Student: Near the target's N-terminus sits a phenylalanine that our starting nanobody touches with both CDR1 and CDR3. The target is the cyanophage baseplate Pam3 plug gp18 domain-containing protein from Peptoniphilus.

Target sequence: MKFINIDKNQIPYEFEIVLDNSTFQFELNYNSVGDFFTVSLKKDHVKIIDNYKVVYNVELFENLKHLGVPKVVIKPFDTTGTANKADYENMNEDVFLYVLDT

Starting binder: QVKLQESGGGLVQPGESLTLSCAVSVRLSDDLNLGWYRQAPGKQREMVASIIGDEIKMYLDSVKGRFTVSRDNTKNTVKLQMNSLKPEDTAIYYCNASVIEDNRKKRYWGQGTQVTVSS

In silico complex, binder last:
């Protein structure tokens, strides 16, 4: 299963997906006050989503698909079902940002 | 069980280019995170570039626009094109493969290849 491999000491991460002649840039950040990750999204170098909260078992941009987001499913979860949140301690240890086929 | 062998390192002048290559002992599936890490003396190993499947690429901010990662599924190779090299790029460069099996991340490393950019 595809996943976004994170070295937590190197955040922010940026990764790119090219679909349908558009370049989508994802910037992964960490909020140390609330202990959660965020993702900002650019389409063709124009920011369209800023600091979307990464929520356990919730597809990125699930409620914002009208904004021209890429047709990929990216979701943070633990395949064993033991975790119930995505935080600094468990990200890239038990909880992974999986890239799912639709 | 995944074996990785880097090649293409060397000594270059600032502004020059190098191409690193990594031979991978297994078929390059879409489940593999493939990429390049580097470690300078006295520093932690850091991700430089990563490719997931054929379409998802990640880069360290300081190398964006200068470095390009690619994979050749026919030859089972991963390449790093390094342009406009700077003295701060001096490091041992490691090929890496990472995959999740049974909810565990498994990492495989090459032995590394030295890149030195004279200051």
């Amino acid at each position: 299963m595809k996943f976004i491999n994170i070295d937590k000491n190197q955040i922010p991460y940026e990764f790119e997906i090219v679909l349908d002649n558009s370049t989508f840039q994802f910037e992964l950040n960490y909020n140390s006050v609330g202990d959660f990750f965020t993702v900002s999204l650019k389409k063709d170098h124009v920011k369209i989503i800023d600091n979307y909260k990464v929520v356990y078992n919730v597809e990125l941009f699930e409620n914002l698909k009208h904004l021209g987001v890429p047709k990929v499913v990216i979701k943070p979860f633990d395949t064993t079902g033991t975790a119930n949140k995505a935080d600094y301690e468990n990200m890239n240890e038990d909880v992974f940002l999986y890239v799912l086929d639709t | 069980q995944v074996k990785l062998q880097e090649s293409g390192g060397g000594l270059v002048q600032p502004g020059e280019s190098l191409t690193l290559s990594c031979a991978v002992s297994v078929r390059l599936s879409d489940d593999l995170n493939l990429g390049w890490y580097r470690q300078a003396p006295g520093k932690q190993r850091e991700m430089v570039a990563s490719i997931i499947g054929d379409e998802i690429k990640m880069y360290l901010d300081s190398v964006k626009g200068r470095f390009t990662v690619s994979r050749d599924n026919t030859k089972n190779t991963v390449k790093l094109q390094m342009n406009s090299l700077k003295p701060e790029d001096t490091a041992i460069y490691y090929c890496n493969a990472s995959v999740i099996e049974d909810n565990r991340k498994k990492r495989y490393w090459g032995q590394g290849t030295q890149v030195t950019v004279s200051s």

Tutor: That is target F3, numbering each chain sequentially rather than by an antibody scheme. Binder CDR3 also reaches target F96 and Y98, while CDR2 lies along the target strand around E16. All structures and outcomes here are computed, with no experimental check.

Student: Binder Y59, in CDR2, only grazes target E14. Is Y59H likely to make the binder stickier?

Tutor: No, likely far less sticky. The model cannot place this variant reliably, which so faint a contact doesn't explain.

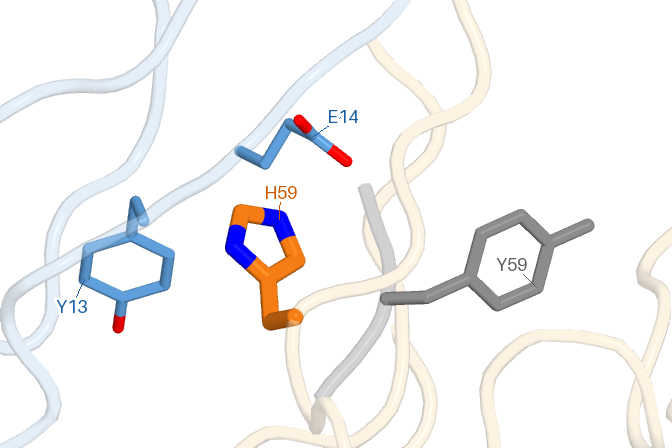
Y59H on the earlier pose near target Y13 and E14, with old side chains gray, new ones orange and target residues blue. The close-ups each come from a single predicted structure, whose polar contacts are dashed; the text follows the consensus of the predictions, so the two can differ.

Student: Binder E55 brushes target K2 and E16 to V18, and binder S98 hydrogen-bonds to target N5. Does E55D with S98A reduce affinity?

Tutor: No, predicted affinity seems steady. D55 forms a salt bridge with target K2 and a backbone bond with V18, but target N5 loses its bonds to binder positions 98 and 105. These may cancel out, and we keep the starting design.

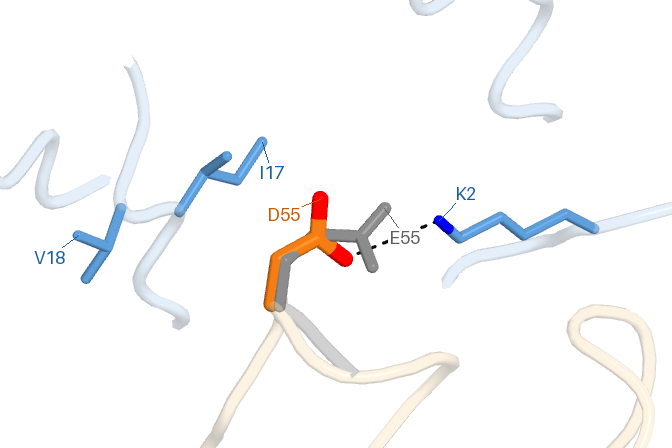
E55D with target K2, I17 and V18.

Student: Binder N33 bonds to the backbone of target F3 and N5, and binder I100 rests against target F3, F96 and Y98. Does the N33Y, I100W variant gain or lose affinity?

Tutor: It is predicted to lose a great deal, with no dependable binding pose. Two bulky rings may crowd target F3, though neither can be blamed alone.

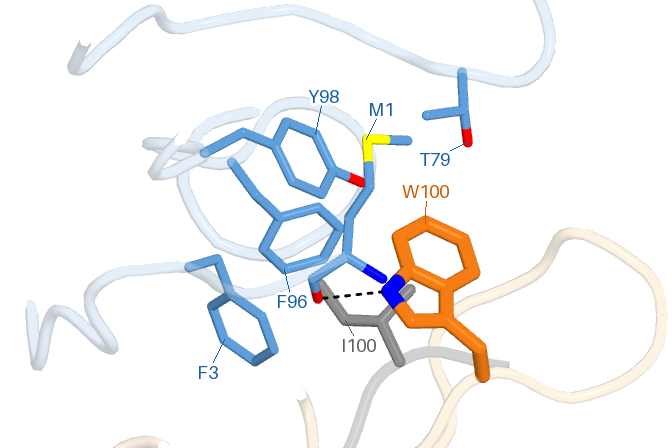
I100W with target F3, F96 and Y98.

Student: Binder N103 hydrogen-bonds to target D78 and T79 and touches T80. Is N103H, together with Y59L, likely to make it stickier?

Tutor: No, likely much less sticky. No trustworthy pose emerges, so contacts cannot tell us which substitution matters.

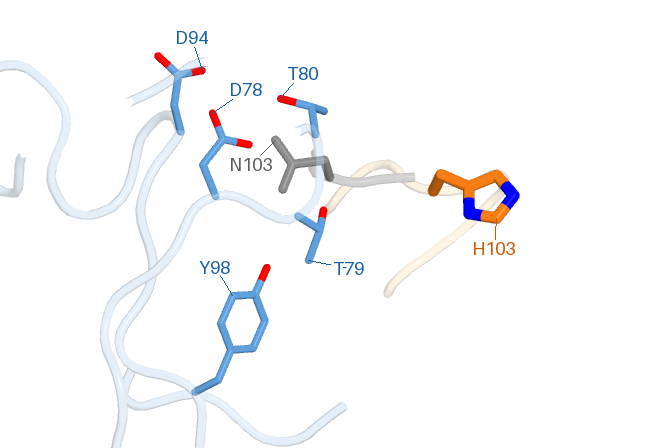
N103H on the earlier pose, near target D78, T79 and T80.

Student: Does Y59N alone, at that light contact with target E14, reduce affinity?

Tutor: Yes, predicted affinity drops sharply, and the pose is again uncertain. Perhaps this polar replacement supports the binder's own strand poorly.

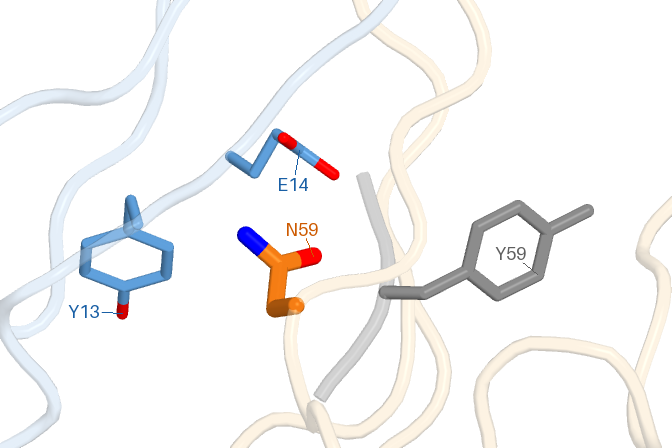
Y59N on the earlier pose, near target Y13 and E14.

Student: Binder K105, in CDR3, lies against target F3 and F96 and hydrogen-bonds to N5. Does K105L gain or lose affinity?

Tutor: It gains predicted affinity and becomes the current lead. Leucine gives up the hydrogen bond but keeps both aromatic contacts, probably covering the rings without the cost of partly burying a charge.

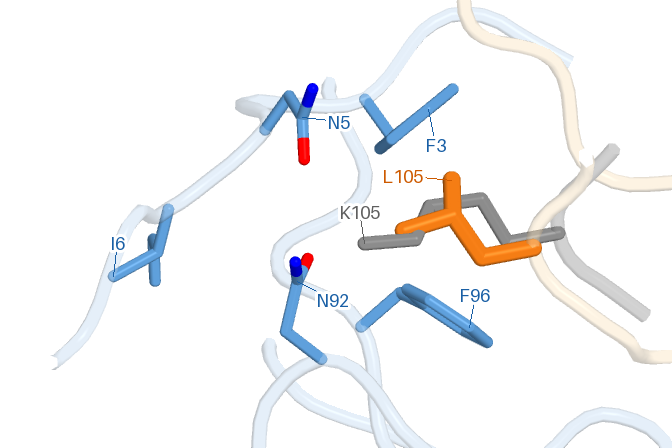
K105L with target F3, N5 and F96.

Student: Binder D31 touches target M1 and bonds to its backbone, while binder N103 engages target T79 and T80. Is D31S with N103D likely to be stickier?

Tutor: No, likely unchanged, so the current lead stays. Both hydrogen bonds survive, which may be why, although some packing against target M1 and I4 disappears.

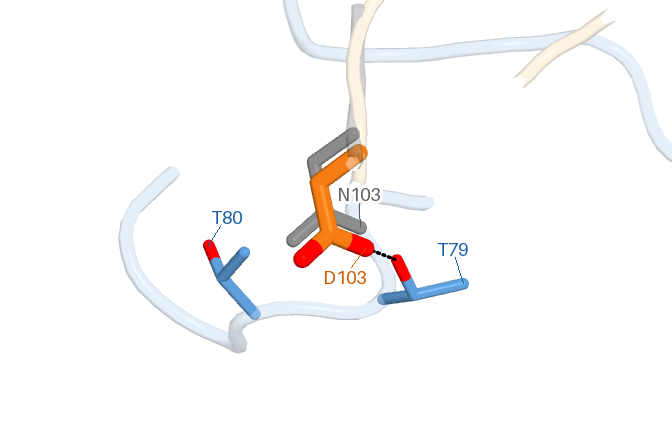
N103D with target T79 and T80.

Student: Binder N33, I100 and L105 surround target F3, and binder Y59 skims target E14. Does combining N33K, Y59G, I100P and L105K reduce affinity?

Tutor: Yes, predicted affinity falls steeply, with no credible pose. It undoes the helpful leucine, and proline and glycine may disturb the binder's backbone, but the effects are inseparable.

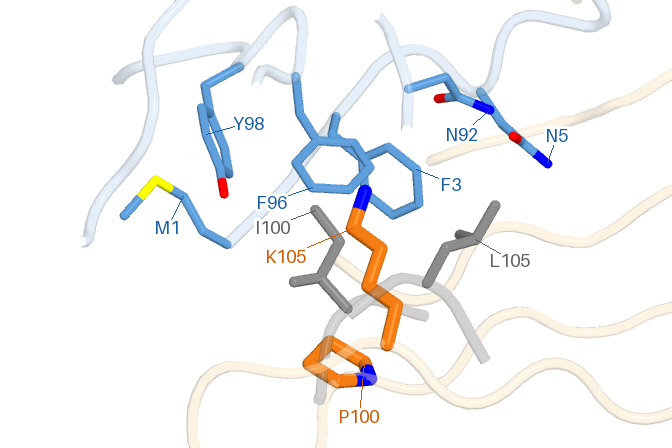
L105K and I100P on the earlier pose, near target F3, F96 and Y98.

Student: Binder K57 pairs backbone to backbone with target E16, and binder V99 grazes target F3. Does the K57Y, V99T variant gain or lose?

Tutor: It gains predicted affinity, and both substitutions enter the current lead. The strand pairing shifts: binder Y57 now bonds to target V18, and binder Y59 to target E16. T99 still hardly touches anything. The longer pairing may explain the gain, though neither substitution is tested alone.

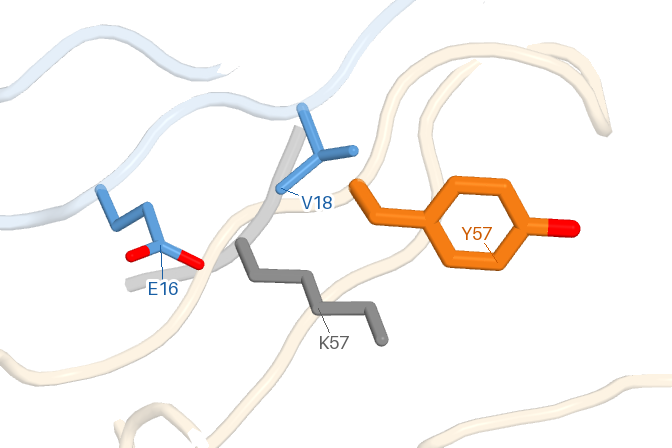
K57Y with target E16 and V18.

Student: In this lead, binder E55 forms a salt bridge with target K2, and Y59 contacts target E16 and V18. Binder S98 brushes target F3 and N5, and N103 bonds to target D78 and T79. Are E55D, Y59I, S98A and N103G together likely to make it stickier?

Tutor: Yes, likely stickier, and all four join the current lead. D55 keeps the salt bridge, I59 keeps the backbone bond to target E16, and A98 and G103 touch only lightly. Binder framework residues E46 and M47 gain contacts with target Q10.

No single substitution can take the credit. Still, tyrosine at binder position 59 is evidently replaceable here, perhaps because isoleucine suits the newly paired strand.

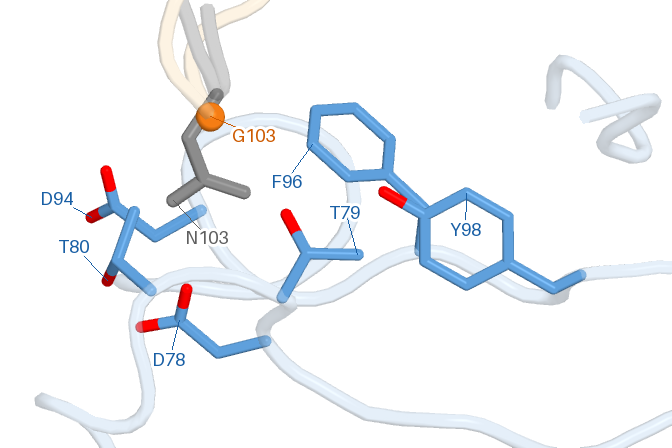
N103G with target D78, T79, T80 and D94.

Student: Binder D102 barely reaches target T80, and binder L105 covers target F3 and F96. Does D102E with L105V reduce affinity?

Tutor: No, predicted affinity seems steady, and the current lead stands. E102 remains peripheral. V105 loses target F3 but keeps F96 and adds a backbone bond to E93, plausibly an even trade.

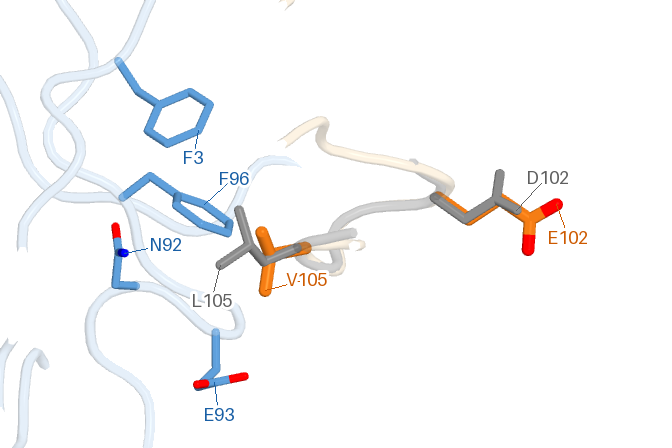
L105V and D102E with target F3, E93 and F96.

Student: Binder D55 pairs with target K2, and D102 has that slight contact with target T80. Does the D55L, D102A variant gain or lose?

Tutor: It loses predicted affinity. L55 makes a backbone bond to target V18 but cannot form the salt bridge. That is the likelier cause, since A102 stays marginal.

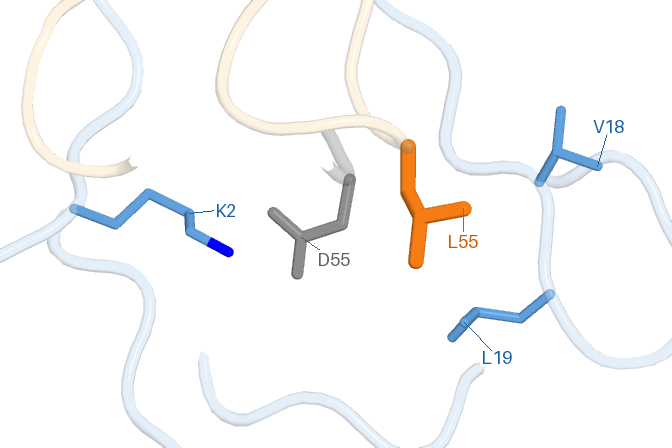
D55L with target K2, V18 and L19.

Student: Binder N33 touches target F3 and N5, I100 and L105 cover the target's aromatic patch, and binder R104 forms a salt bridge with target D94. Is N33Q, I100M, R104D and L105F likely to be stickier?

Tutor: No, likely less sticky. F105 keeps both rings, but Q33 loses target N5, M100 loses target Y98, and D104 finds no stable partner. Putting an acid near target D94 may contribute alongside the reduced packing.

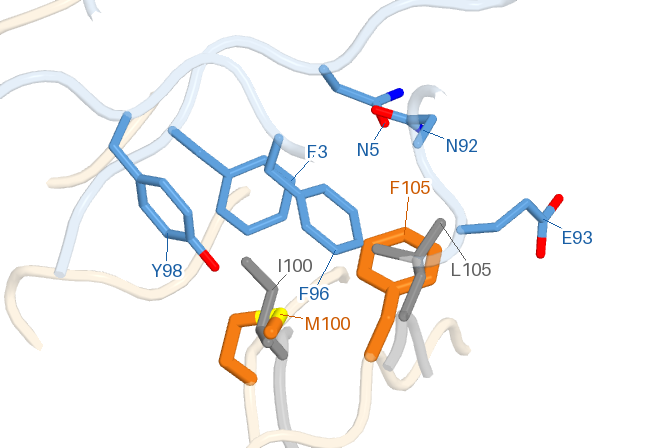
L105F and I100M with target F3, F96 and Y98.

Student: Binder I56 nestles against target I17, L19 and V99. Binder Y57 and I59 pair with target V18 and E16, and binder G103 skims the target loops. Does I56L, Y57N, I59T and G103R reduce affinity?

Tutor: Yes, predicted affinity decreases. T59 keeps its bond and R103 reaches target T80, but L56 loses target V99 and N57 loses its hold on V18. A looser CDR2 is a plausible cause.

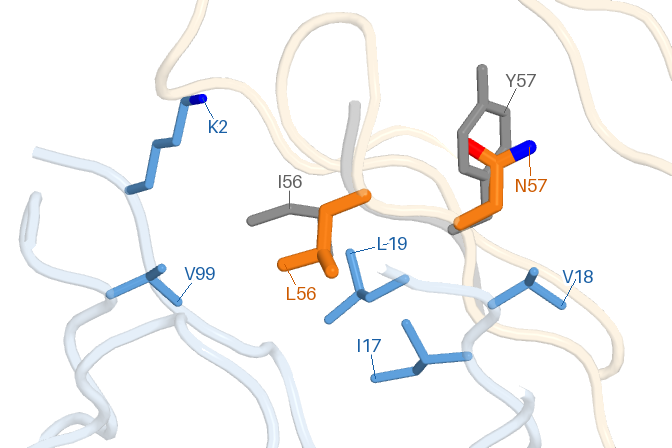
I56L and Y57N with target I17, V18, L19 and V99.

Student: Binder Y57 both bonds to target V18 and leans on it. Does Y57R alone gain or lose?

Tutor: Neither; predicted affinity is about the same, and we retain tyrosine. Arginine keeps both interactions, suggesting that its long side chain can stand in for the ring.

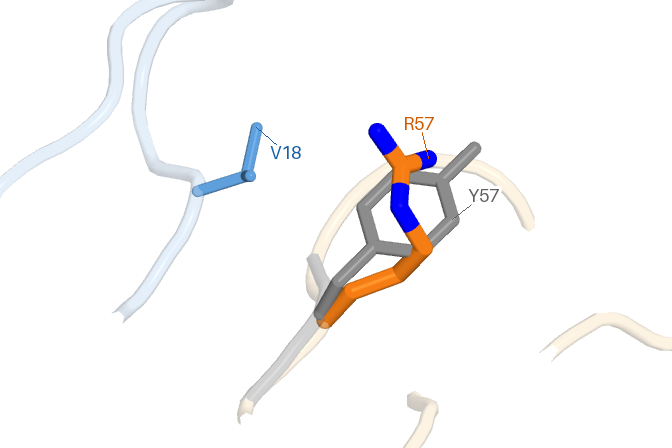
Y57R with target V18.

Student: Binder D55 holds target K2, and binder I59 bonds to target E16. Is D55L with I59L likely to be stickier?

Tutor: No, likely less sticky. L55 again trades the salt bridge for a backbone bond to target V18, while binder Y57 and L59 lose their strand bonds. Both variants carrying D55L fall back, which suggests the charge matters.

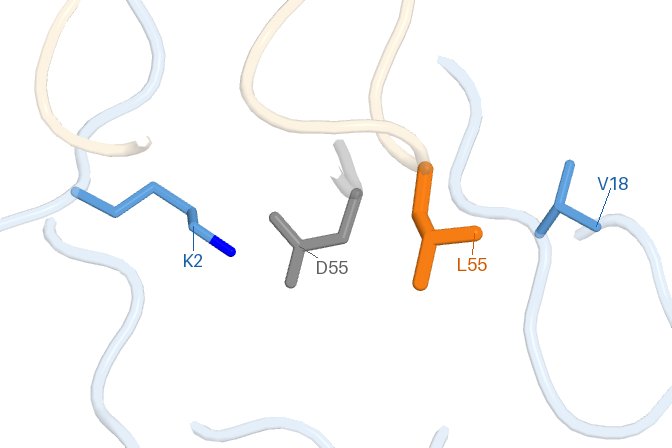
D55L with target K2 and V18.

Student: Binder D55, Y57 and I59 engage target K2, V18 and E16, and binder R107 forms a salt bridge with target E93. Does D55Y, Y57W, I59V and R107F reduce affinity?

Tutor: Yes, predicted affinity decreases greatly. Y55 moves onto target I17 and L19, W57 onto I4, F15 and I17, and F107 onto N5, while V59 scarcely touches. The new packing apparently cannot repay the loss of salt bridges and strand pairing.

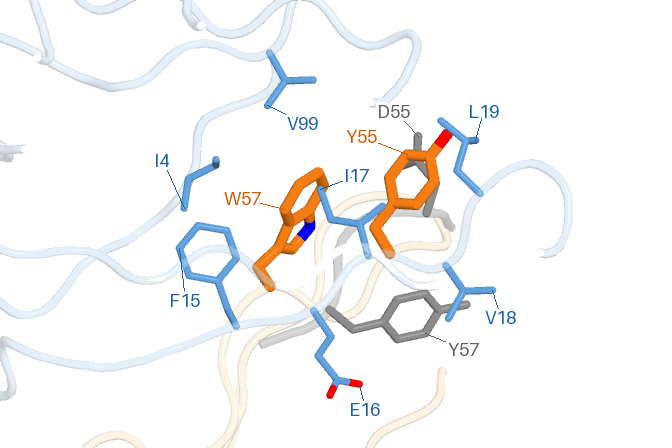
Y57W and D55Y with target I4, F15, I17 and L19, the old binder laid onto the new pose.

Student: Which design comes out best overall?

Tutor: The one carrying E55D, K57Y, Y59I, S98A, V99T, N103G and K105L. It has a confidently modelled interface and is predicted to bind far better than the start.

Final binder: QVKLQESGGGLVQPGESLTLSCAVSVRLSDDLNLGWYRQAPGKQREMVASIIGDDIYMILDSVKGRFTVSRDNTKNTVKLQMNSLKPEDTAIYYCNAATIEDGRLKRYWGQGTQVTVSS

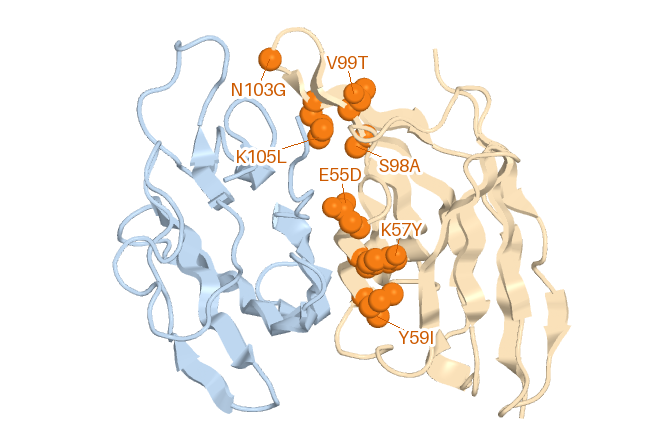
The final complex, target pale blue and binder pale orange, with side chains that differ from the start as orange spheres.

Student: So what does this target want from a binder?

Tutor: The predictions favor moderately sized hydrophobic side chains over target F3, F96 and Y98, as with binder I100 and L105, with N33 bonding to the target backbone nearby. They favor a CDR2 strand paired with target E16 and V18, using tyrosine or arginine at 57 and isoleucine at 59, while binder I56 and M58 cover the neighboring hydrophobic residues. Around these, they favor complementary charges: an acid at binder 55 for target K2, and arginines at 104 and 107 for target D94 and E93.

They argue against lysine at binder 105, losing the acid at 55, and combinations that add bulky rings near target F3 or break the strand pairing. Binder position 59 calls for care even where its contacts look faint.